Client: The target is a protein from Desulfitobacterium metallireducens annotated as containing an RNA polymerase alpha subunit C-terminal domain. The binder is a nanobody.

Target sequence: MGLVEEDNEWEESCSMVIEGKATRFICDLCQKEYSTREAAEKCQEWCQRFVDSPNLTNLKLSPRVFNALYRAKIYTVSDLKKHSEEELLVIEGFGRKSVLEVREKLKQYEEVL

Starting nanobody: QVQLVESGGGVVQAGGSLRLSCAASGSVSAFINMAWYRQAPGNVRRLVAAIDVIRGTINYEDSVRGRFTISRDNAENTVSLQMNSLKPEDTAIYYCNVLAVDADGDDAFFSWGQGTQVTVSS

The two are predicted to dock like this:
């Protein structure tokens, strides 16, 4: 009577919850972690853009002017300086008051530098 | 994409202190700037204090320099404003603001909190 084996497979099947580690990728500028390298690299590119030029908060613009520039994808002082006043006037919600505000705030910002 | 919840406002005597807190919830790729603004009755909303998260710099409005301290907790995605030596002129609605990159990394955006009232009585 030697038909007693197969019990061994039960022990293999029940056995293992093991603790695993997932590889994480980190943006070195903001320290956020990602599961993919591509996501971390996109983050780093954005963070580098804001390292390379101050964000528009530094100009102390009114919220209305600030919001209009952001909707137009003008995010940094460098971005803003690439636009002529005529180009700014075509931005939705931007009129002569907004352009004058930008001119004055850029002047004040540059005088402090 | 991001919800901002301010807390810590209230009524305080002149010379007193309050600490405002703003918790950001939602998915973003990166925070770029975290700030407090205020709007006094009959006035426009103005910057009070800001942290440029990326460049590591802090800026204050002149009238609060030395009395207010902005700080953030990266682990909890919060920004705080410690307000000391409060004056009646500090009475305003205080708004939290963040500048961030969306979770997909496609665009930058800003978000505003609902505001919290600070009232400083003489």
């Amino acid at each position: 009577m030697g038909l007693v084996e197969e019990d061994n497979e039960w022990e293999e099947s029940c056995s293992m919850v093991i603790e695993g580690k997932a590889t994480r990728f980190i943006c070195d500028l903001c320290q956020k972690e990602y599961s993919t390298r591509e996501a971390a690299e996109k983050c780093q590119e954005w963070c580098q853009r804001f390292v390379d030029s101050p964000n528009l908060t530094n100009l102390k613009l009114s919220p209305r002017v600030f919001n209009a520039l952001y909707r137009a994808k003008i995010y940094t002082v460098s971005d803003l300086k690439k636009h002529s006043e005529e180009e700014l006037l075509v931005i939705e919600g931007f009129g002569r008051k907004s352009v004058l505000e930008v001119r004055e705030k850029l002047k004040q910002y540059e005088e402090v530098l | 994409q991001v919800q901002l919840v301010e807390s810590g406002g209230g009524v305080v005597q002149a010379g007193g202190s309050l600490r405002l807190s703003c918790a950001a919830s939602g998915s973003v790729s990166a925070f770029i700037n975290m700030a407090w603004y205020r709007q006094a009755p009959g006035n426009v909303r103005r910057l009070v204090a800001a942290i440029d998260v990326i460049r590591g710099t802090i800026n204050y409005e002149d009238s609060v320099r030395g009395r207010f301290t902005i700080s953030r907790d990266n682990a909890e995605n919060t920004v705080s404003l410690q307000m000391n030596s409060l004056k009646p002129e500090d009475t305003a609605i205080y708004y939290c603001n963040v500048l961030a990159v969306d979770a997909d990394g496609d665009d930058a955006f800003f978000s505003w909190g609902q505001g919290t009232q600070v009232t400083v009585s003489s």

Where does it sit?

Consultant: On a site spanning helices, strands and loops, including the target's K32, Y34, W46, F50, N55 and Y70. Numbering runs sequentially along each chain, with no antibody scheme. All structures and binding outcomes here are computed, not measured.

Client: Each mutant is compared with the working design, the best so far. Take the binder's N33→S in CDR1 with D52→I in CDR2. Both original residues hydrogen-bond to the target's N55, and N33 also to T57.

Consultant: Predicted affinity decreases sharply, and no reliable pose emerges. Disrupting the polar network around N55 may be responsible, though neither replacement is isolated.

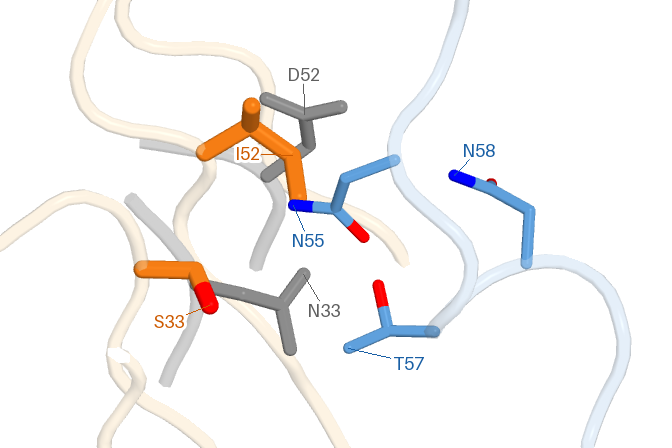
N33→S and D52→I beside target N55, T57 and N58, with old side chains gray, new ones orange and target residues blue. Only one of the repeated predictions is pictured each time, with dashes for its possible hydrogen bonds; only those that persist from model to model count as bonds in the text.

Client: And A50→L in CDR2? The alanine only grazes the target's T57.

Consultant: That is expected to hurt badly. The complex cannot be placed with confidence, perhaps because leucine needs more room than this spot offers.

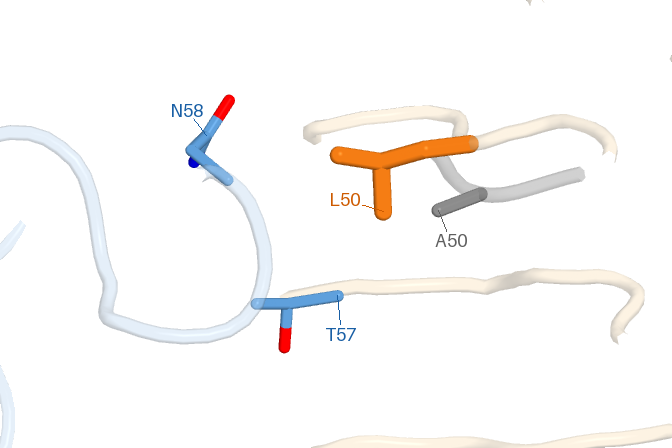
A50→L near target T57 and N58.

Client: What about R55→N with D107→V? In CDR2, R55 bonds to the target's V51 backbone and rests on P54; in CDR3, D107 forms a salt bridge with target K73.

Consultant: The pair is far inferior by the score, with no dependable pose. Losing arginine's reach, aspartate's charge or both could explain it.

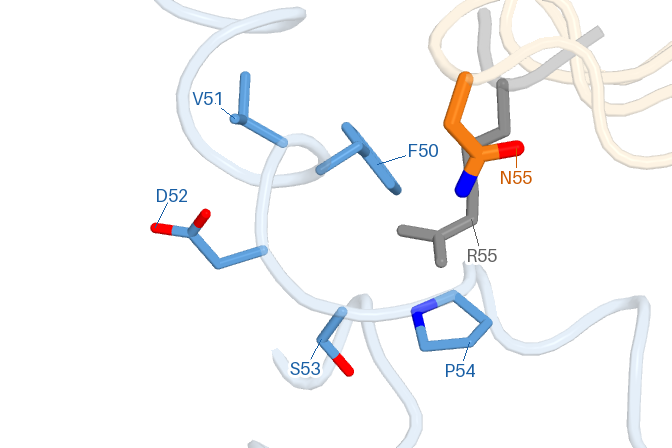
R55→N beside target F50 through P54.

Client: Suppose that K73 partner changes alone, as D107→N?

Consultant: The mutant underperforms in silico. Asparagine still hydrogen-bonds to K73, but the binder's framework residues L47 and W112 lose touch with target T57 and P63. A neutral amide probably holds lysine less firmly.

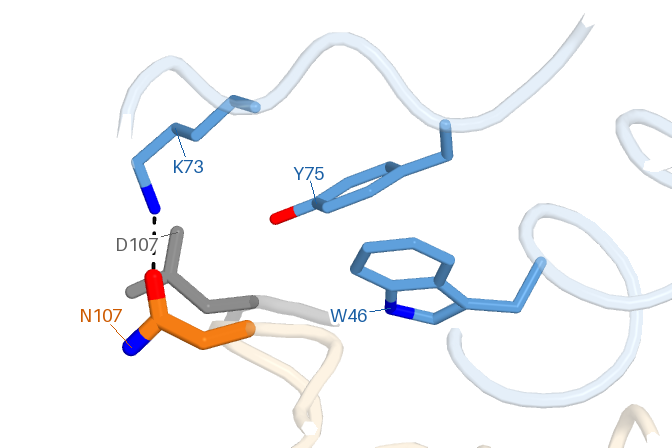
D107→N with target W46, K73 and Y75.

Client: Try D52→Q with D106→V. D52 bonds to the target's N55, and D106 in CDR3 pairs with its K42.

Consultant: The predicted effect is about neutral, so the working design stays. Q52 lies against P54 and N55, while V106 skims W46. The pose shifts, and fresh CDR1 packing may offset the lost polar bonds.

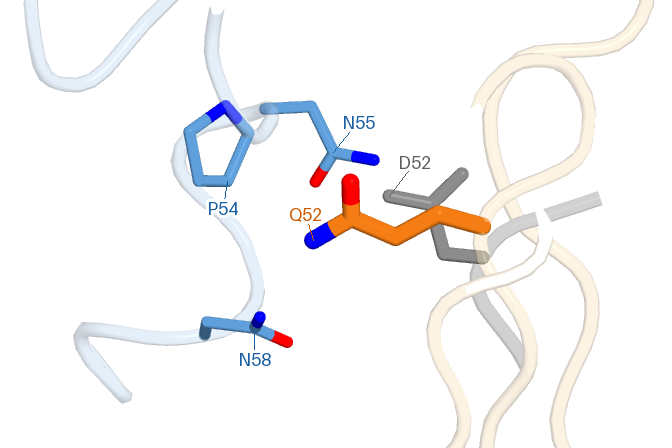
D52→Q near target P54, N55 and N58.

Client: How about N33→D with D107→G, changing the partners of target N55, T57 and K73?

Consultant: Predicted affinity is roughly unchanged, and neither is kept. D33 only brushes N55 and T57, and G107 brushes W46. CDR1 again gains packing in a shifted pose, suggesting that the K73 salt bridge is dispensable in some arrangements.

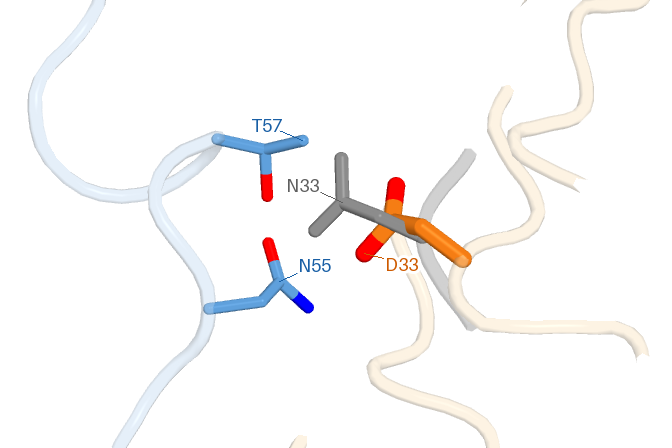
N33→D beside target N55 and T57.

Client: And N33→T, at the same spot, with F110→G? F110 in CDR3 lies against the target's F66, N67 and Y70.

Consultant: This is expected to hurt. T33 still bonds to N55 and touches T57, whereas G110 makes no lasting contact. The missing aromatic ring is a plausible cause, but threonine may contribute.

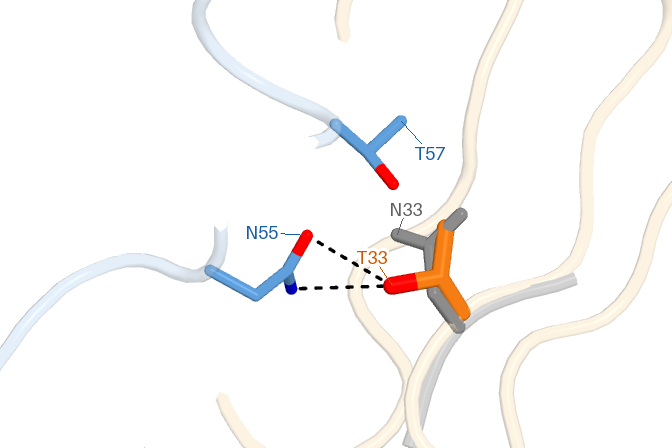
N33→T beside target N55 and T57.

Client: What does I54→E do? This CDR2 isoleucine nestles among the target's C47, F50 and V51.

Consultant: The predicted effect is strongly negative, leaving no trustworthy pose. Burying a carboxylate against that nonpolar patch is probably too costly.

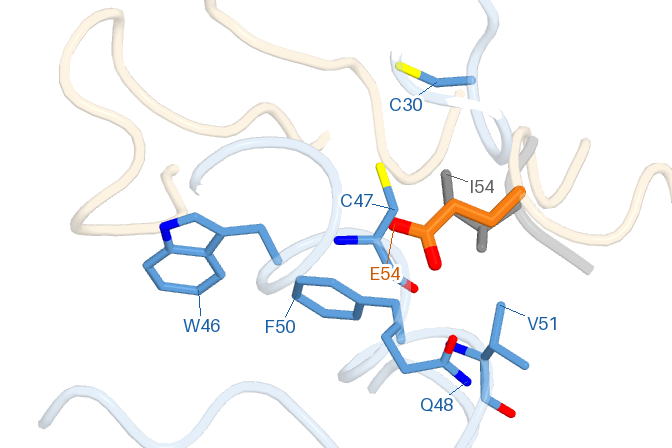
I54→E laid onto the earlier pose, with target C30, W46, C47, Q48, F50 and V51.

Client: Consider V28→S with D107→E. The backbone of V28 in CDR1 bonds to the target's K32, and D107 pairs with K73.

Consultant: Predicted affinity increases, and both join the working design. Those interactions persist, while the binder's S29 trades a backbone bond to target Y34 for packing. Glutamate's longer reach might suit K73, but the credit cannot be divided.

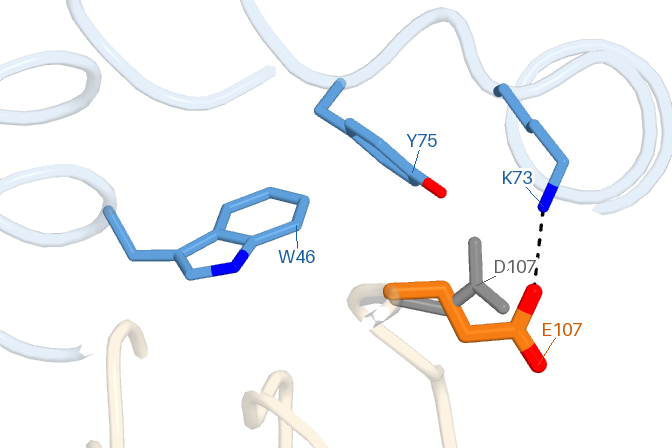
D107→E with target W46, K73 and Y75.

Client: Then S28→D with I32→D in CDR1? S28 has the backbone bond to target K32, and I32 leans on target F50.

Consultant: The mutant underperforms severely in silico, and its placement is uncertain. A charge facing F50's ring seems unfavorable, although D28 could share the blame.

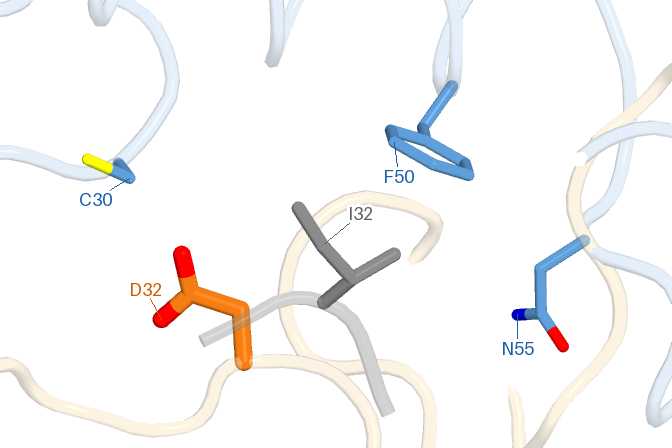
I32→D laid onto the earlier pose, with target C30, F50 and N55.

Client: What of R55→H alone, where arginine meets the target's V51 backbone and P54?

Consultant: It is far inferior by the score. Histidine bonds to the F50 and V51 backbones, but leaves P54, and CDR1 loses contacts with target K32, Y34 and T57. Arginine's length may let both loops settle at once.

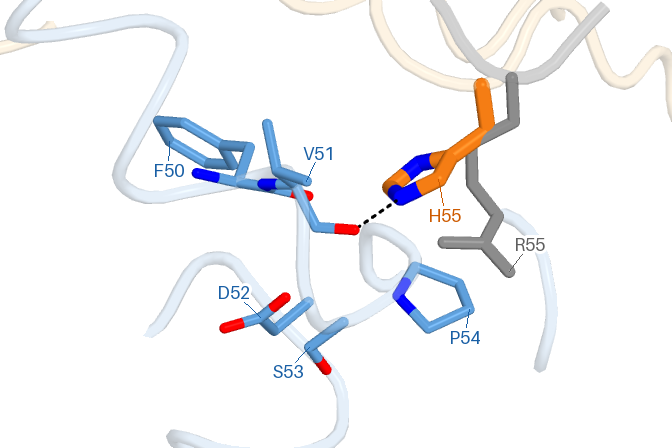
R55→H beside target F50 through P54.

Client: And A103→L in CDR3? The alanine has no persistent contact.

Consultant: That is expected to help, and it enters the working design. Leucine packs against the target's Y34, K42 and C43, apparently covering surface that alanine cannot reach. The pose shifts, bringing CDR2 onto target C30 at the expense of some CDR1 contacts.

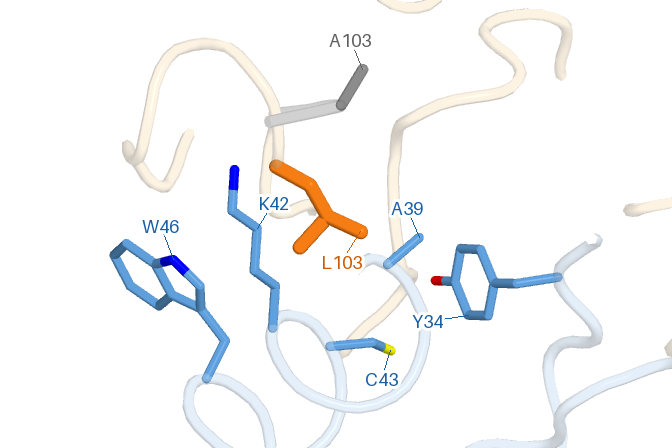
A103→L among target Y34, A39, K42, C43 and W46.

Client: Take A30→D with N33→Q. In CDR1, A30 lightly touches the target's K32, Y34 and C43, and N33 bonds to N55.

Consultant: The predicted effect is negative. D30 meets target C30 and Q33 keeps the N55 bond, but the binder's V53 and R72 let go of C30, and I54 leaves F50. The larger side chains may displace their neighbors.

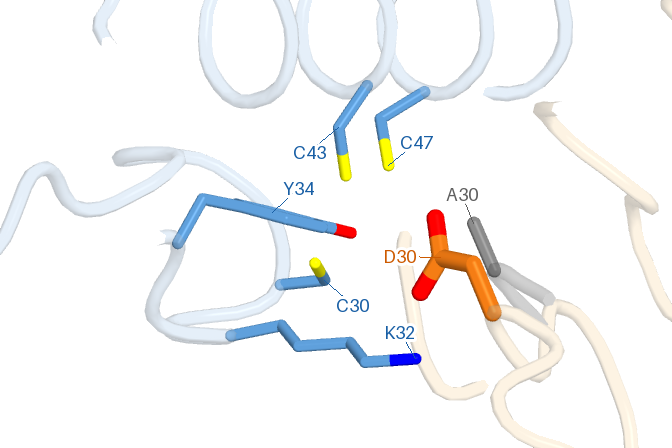
A30→D near target C30, K32, Y34, C43 and C47.

Client: What about D106→R? The aspartate now hydrogen-bonds to the target's W46 and rests against it.

Consultant: Predicted affinity decreases steeply. Arginine scarcely reaches W46, and the binder's L103 loses target K42. A positive charge near that lysine may disturb the loop.

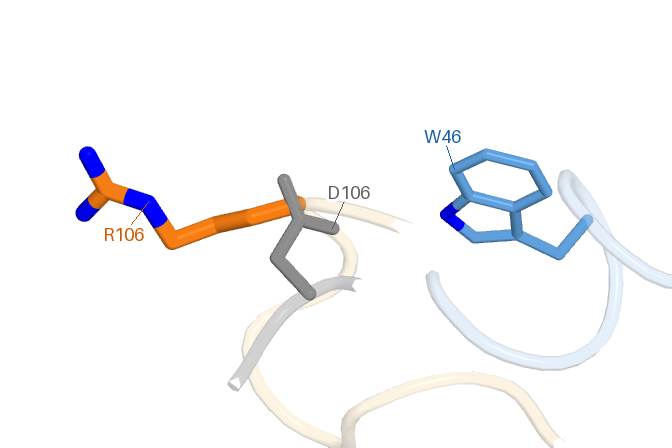
D106→R beside target W46.

Client: And I58→T in CDR2 with D104→E in CDR3? Neither original residue has a stable contact at this stage.

Consultant: The pair outperforms in silico, so the working design takes both. T58 stays clear of the target, and E104 just grazes K42. CDR1 gains packing on target K32, C43 and N55 while other contacts fade. The replaced residues' own contacts do not explain the gain.

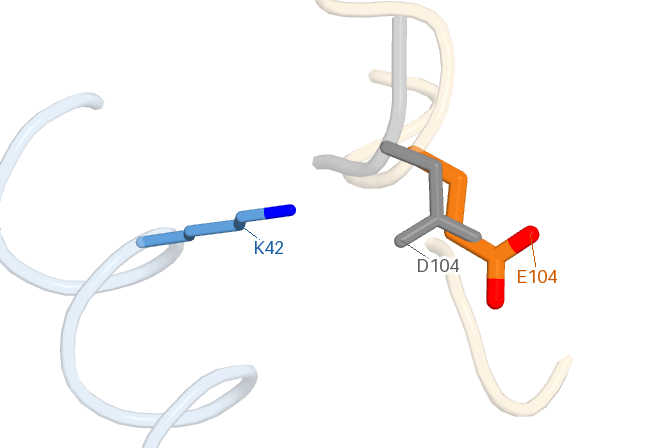
D104→E near target K42.

Client: How do D106→W and F110→V fare? D106 holds the target's W46, and F110 covers its T57 and F66.

Consultant: Together they are expected to hurt greatly. W106 spreads over E45, W46 and R49 without the hydrogen bond, V110 retains only F66, and the recent CDR1 packing disappears. Added bulk at one position seemingly cannot make up for those losses.

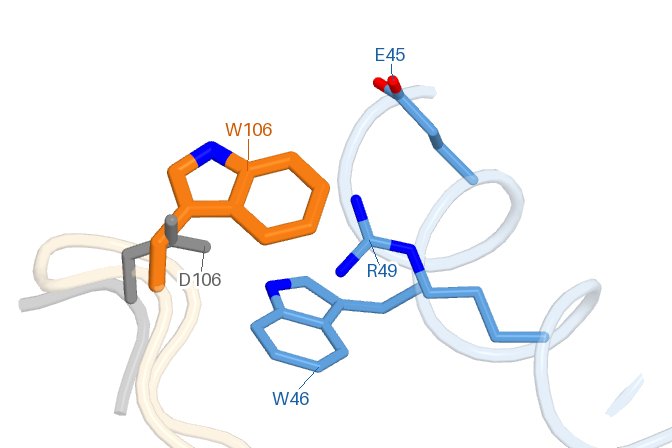
D106→W with target E45, W46 and R49.

Client: Try V101→S with D106→S. Both CDR3 residues lie on the target's W46, and D106 also bonds to it.

Consultant: This mutant is inferior by the score. S101 supplies a hydrogen bond to W46 and still touches it, but S106 barely does, and the binder's L99 loses target Y70. Serines may cover the indole ring too thinly.

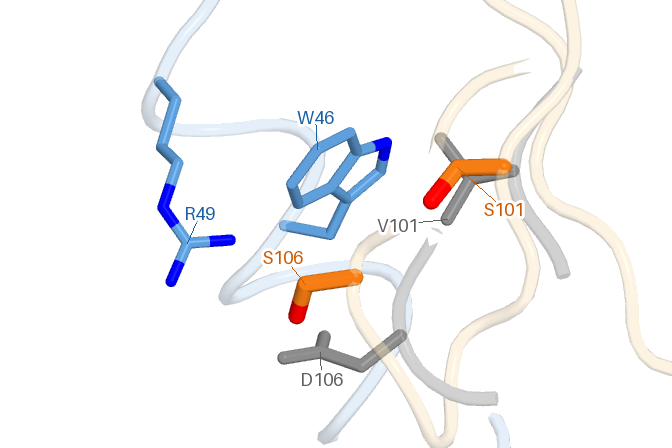
V101→S and D106→S near target W46 and R49.

Client: What about L99→F with L103→M? L99 in CDR3 contacts the target's F66 and Y70, and L103 its Y34, K42 and C43.

Consultant: The predicted effect is heavily negative. F99 moves to F50, N55 and Y75, while M103 touches Y34, C43 and W46 and bonds to K42 through its backbone. CDR1 packing is lost, so these shapes may seat the nanobody less well.

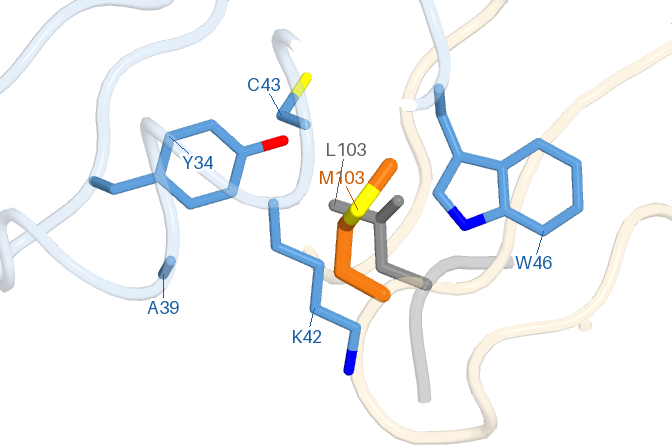
L103→M among target Y34, A39, K42, C43 and W46.

Client: And L103→V alone, at that Y34, K42 and C43 patch?

Consultant: Predicted affinity decreases greatly. Valine touches the same residues plus A39, but the pose shifts and CDR1 loses contacts with target K32 and C43. The shorter side chain probably draws the binder out of position.

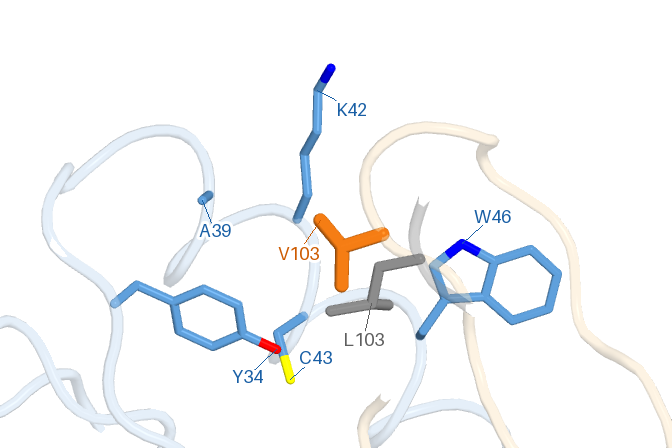
L103→V among target Y34, A39, K42, C43 and W46.

Client: Which design is best overall?

Consultant: The one carrying V28→S, I58→T, A103→L, D104→E and D107→E. It is far superior to the start by the score, with a confidently predicted interface.

Final nanobody: QVQLVESGGGVVQAGGSLRLSCAASGSSSAFINMAWYRQAPGNVRRLVAAIDVIRGTTNYEDSVRGRFTISRDNAENTVSLQMNSLKPEDTAIYYCNVLAVDLEGDEAFFSWGQGTQVTVSS

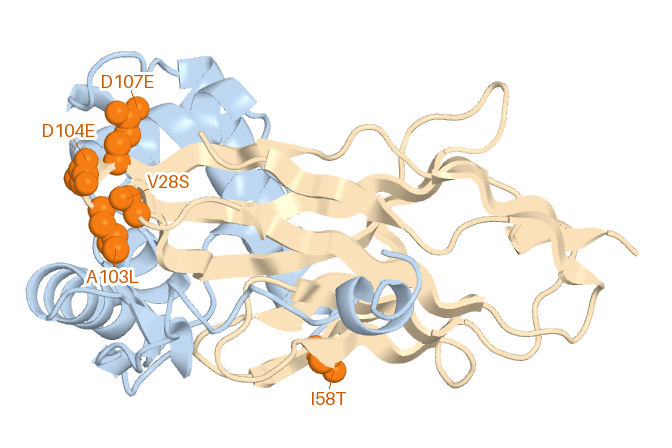
The whole final complex, with the target pale blue, the binder pale orange and side chains differing from the start as orange spheres.

Client: So what does this target want from a binder?

Consultant: The predictions favor nonpolar packing edged with hydrogen bonds. Single replacements give the clearest support: leucine at binder position 103 against target Y34, K42 and C43; isoleucine at 54 against C47, F50 and V51; arginine at 55 reaching the V51 backbone; small alanine at 50; and aspartate over arginine at 106, beside W46. An acid at 107 appears useful, though its K73 bridge is not among the final contacts.

Paired replacements suggest, less firmly, keeping the binder's I32 on target F50, N33 bonded to N55, V101 on W46, and L99 and F110 around F66. The predictions disfavor charge against the F50 patch, bulk at binder position 50, shorter side chains at 55 or 103, and most changes that pull CDR1 away from target K32 and C43.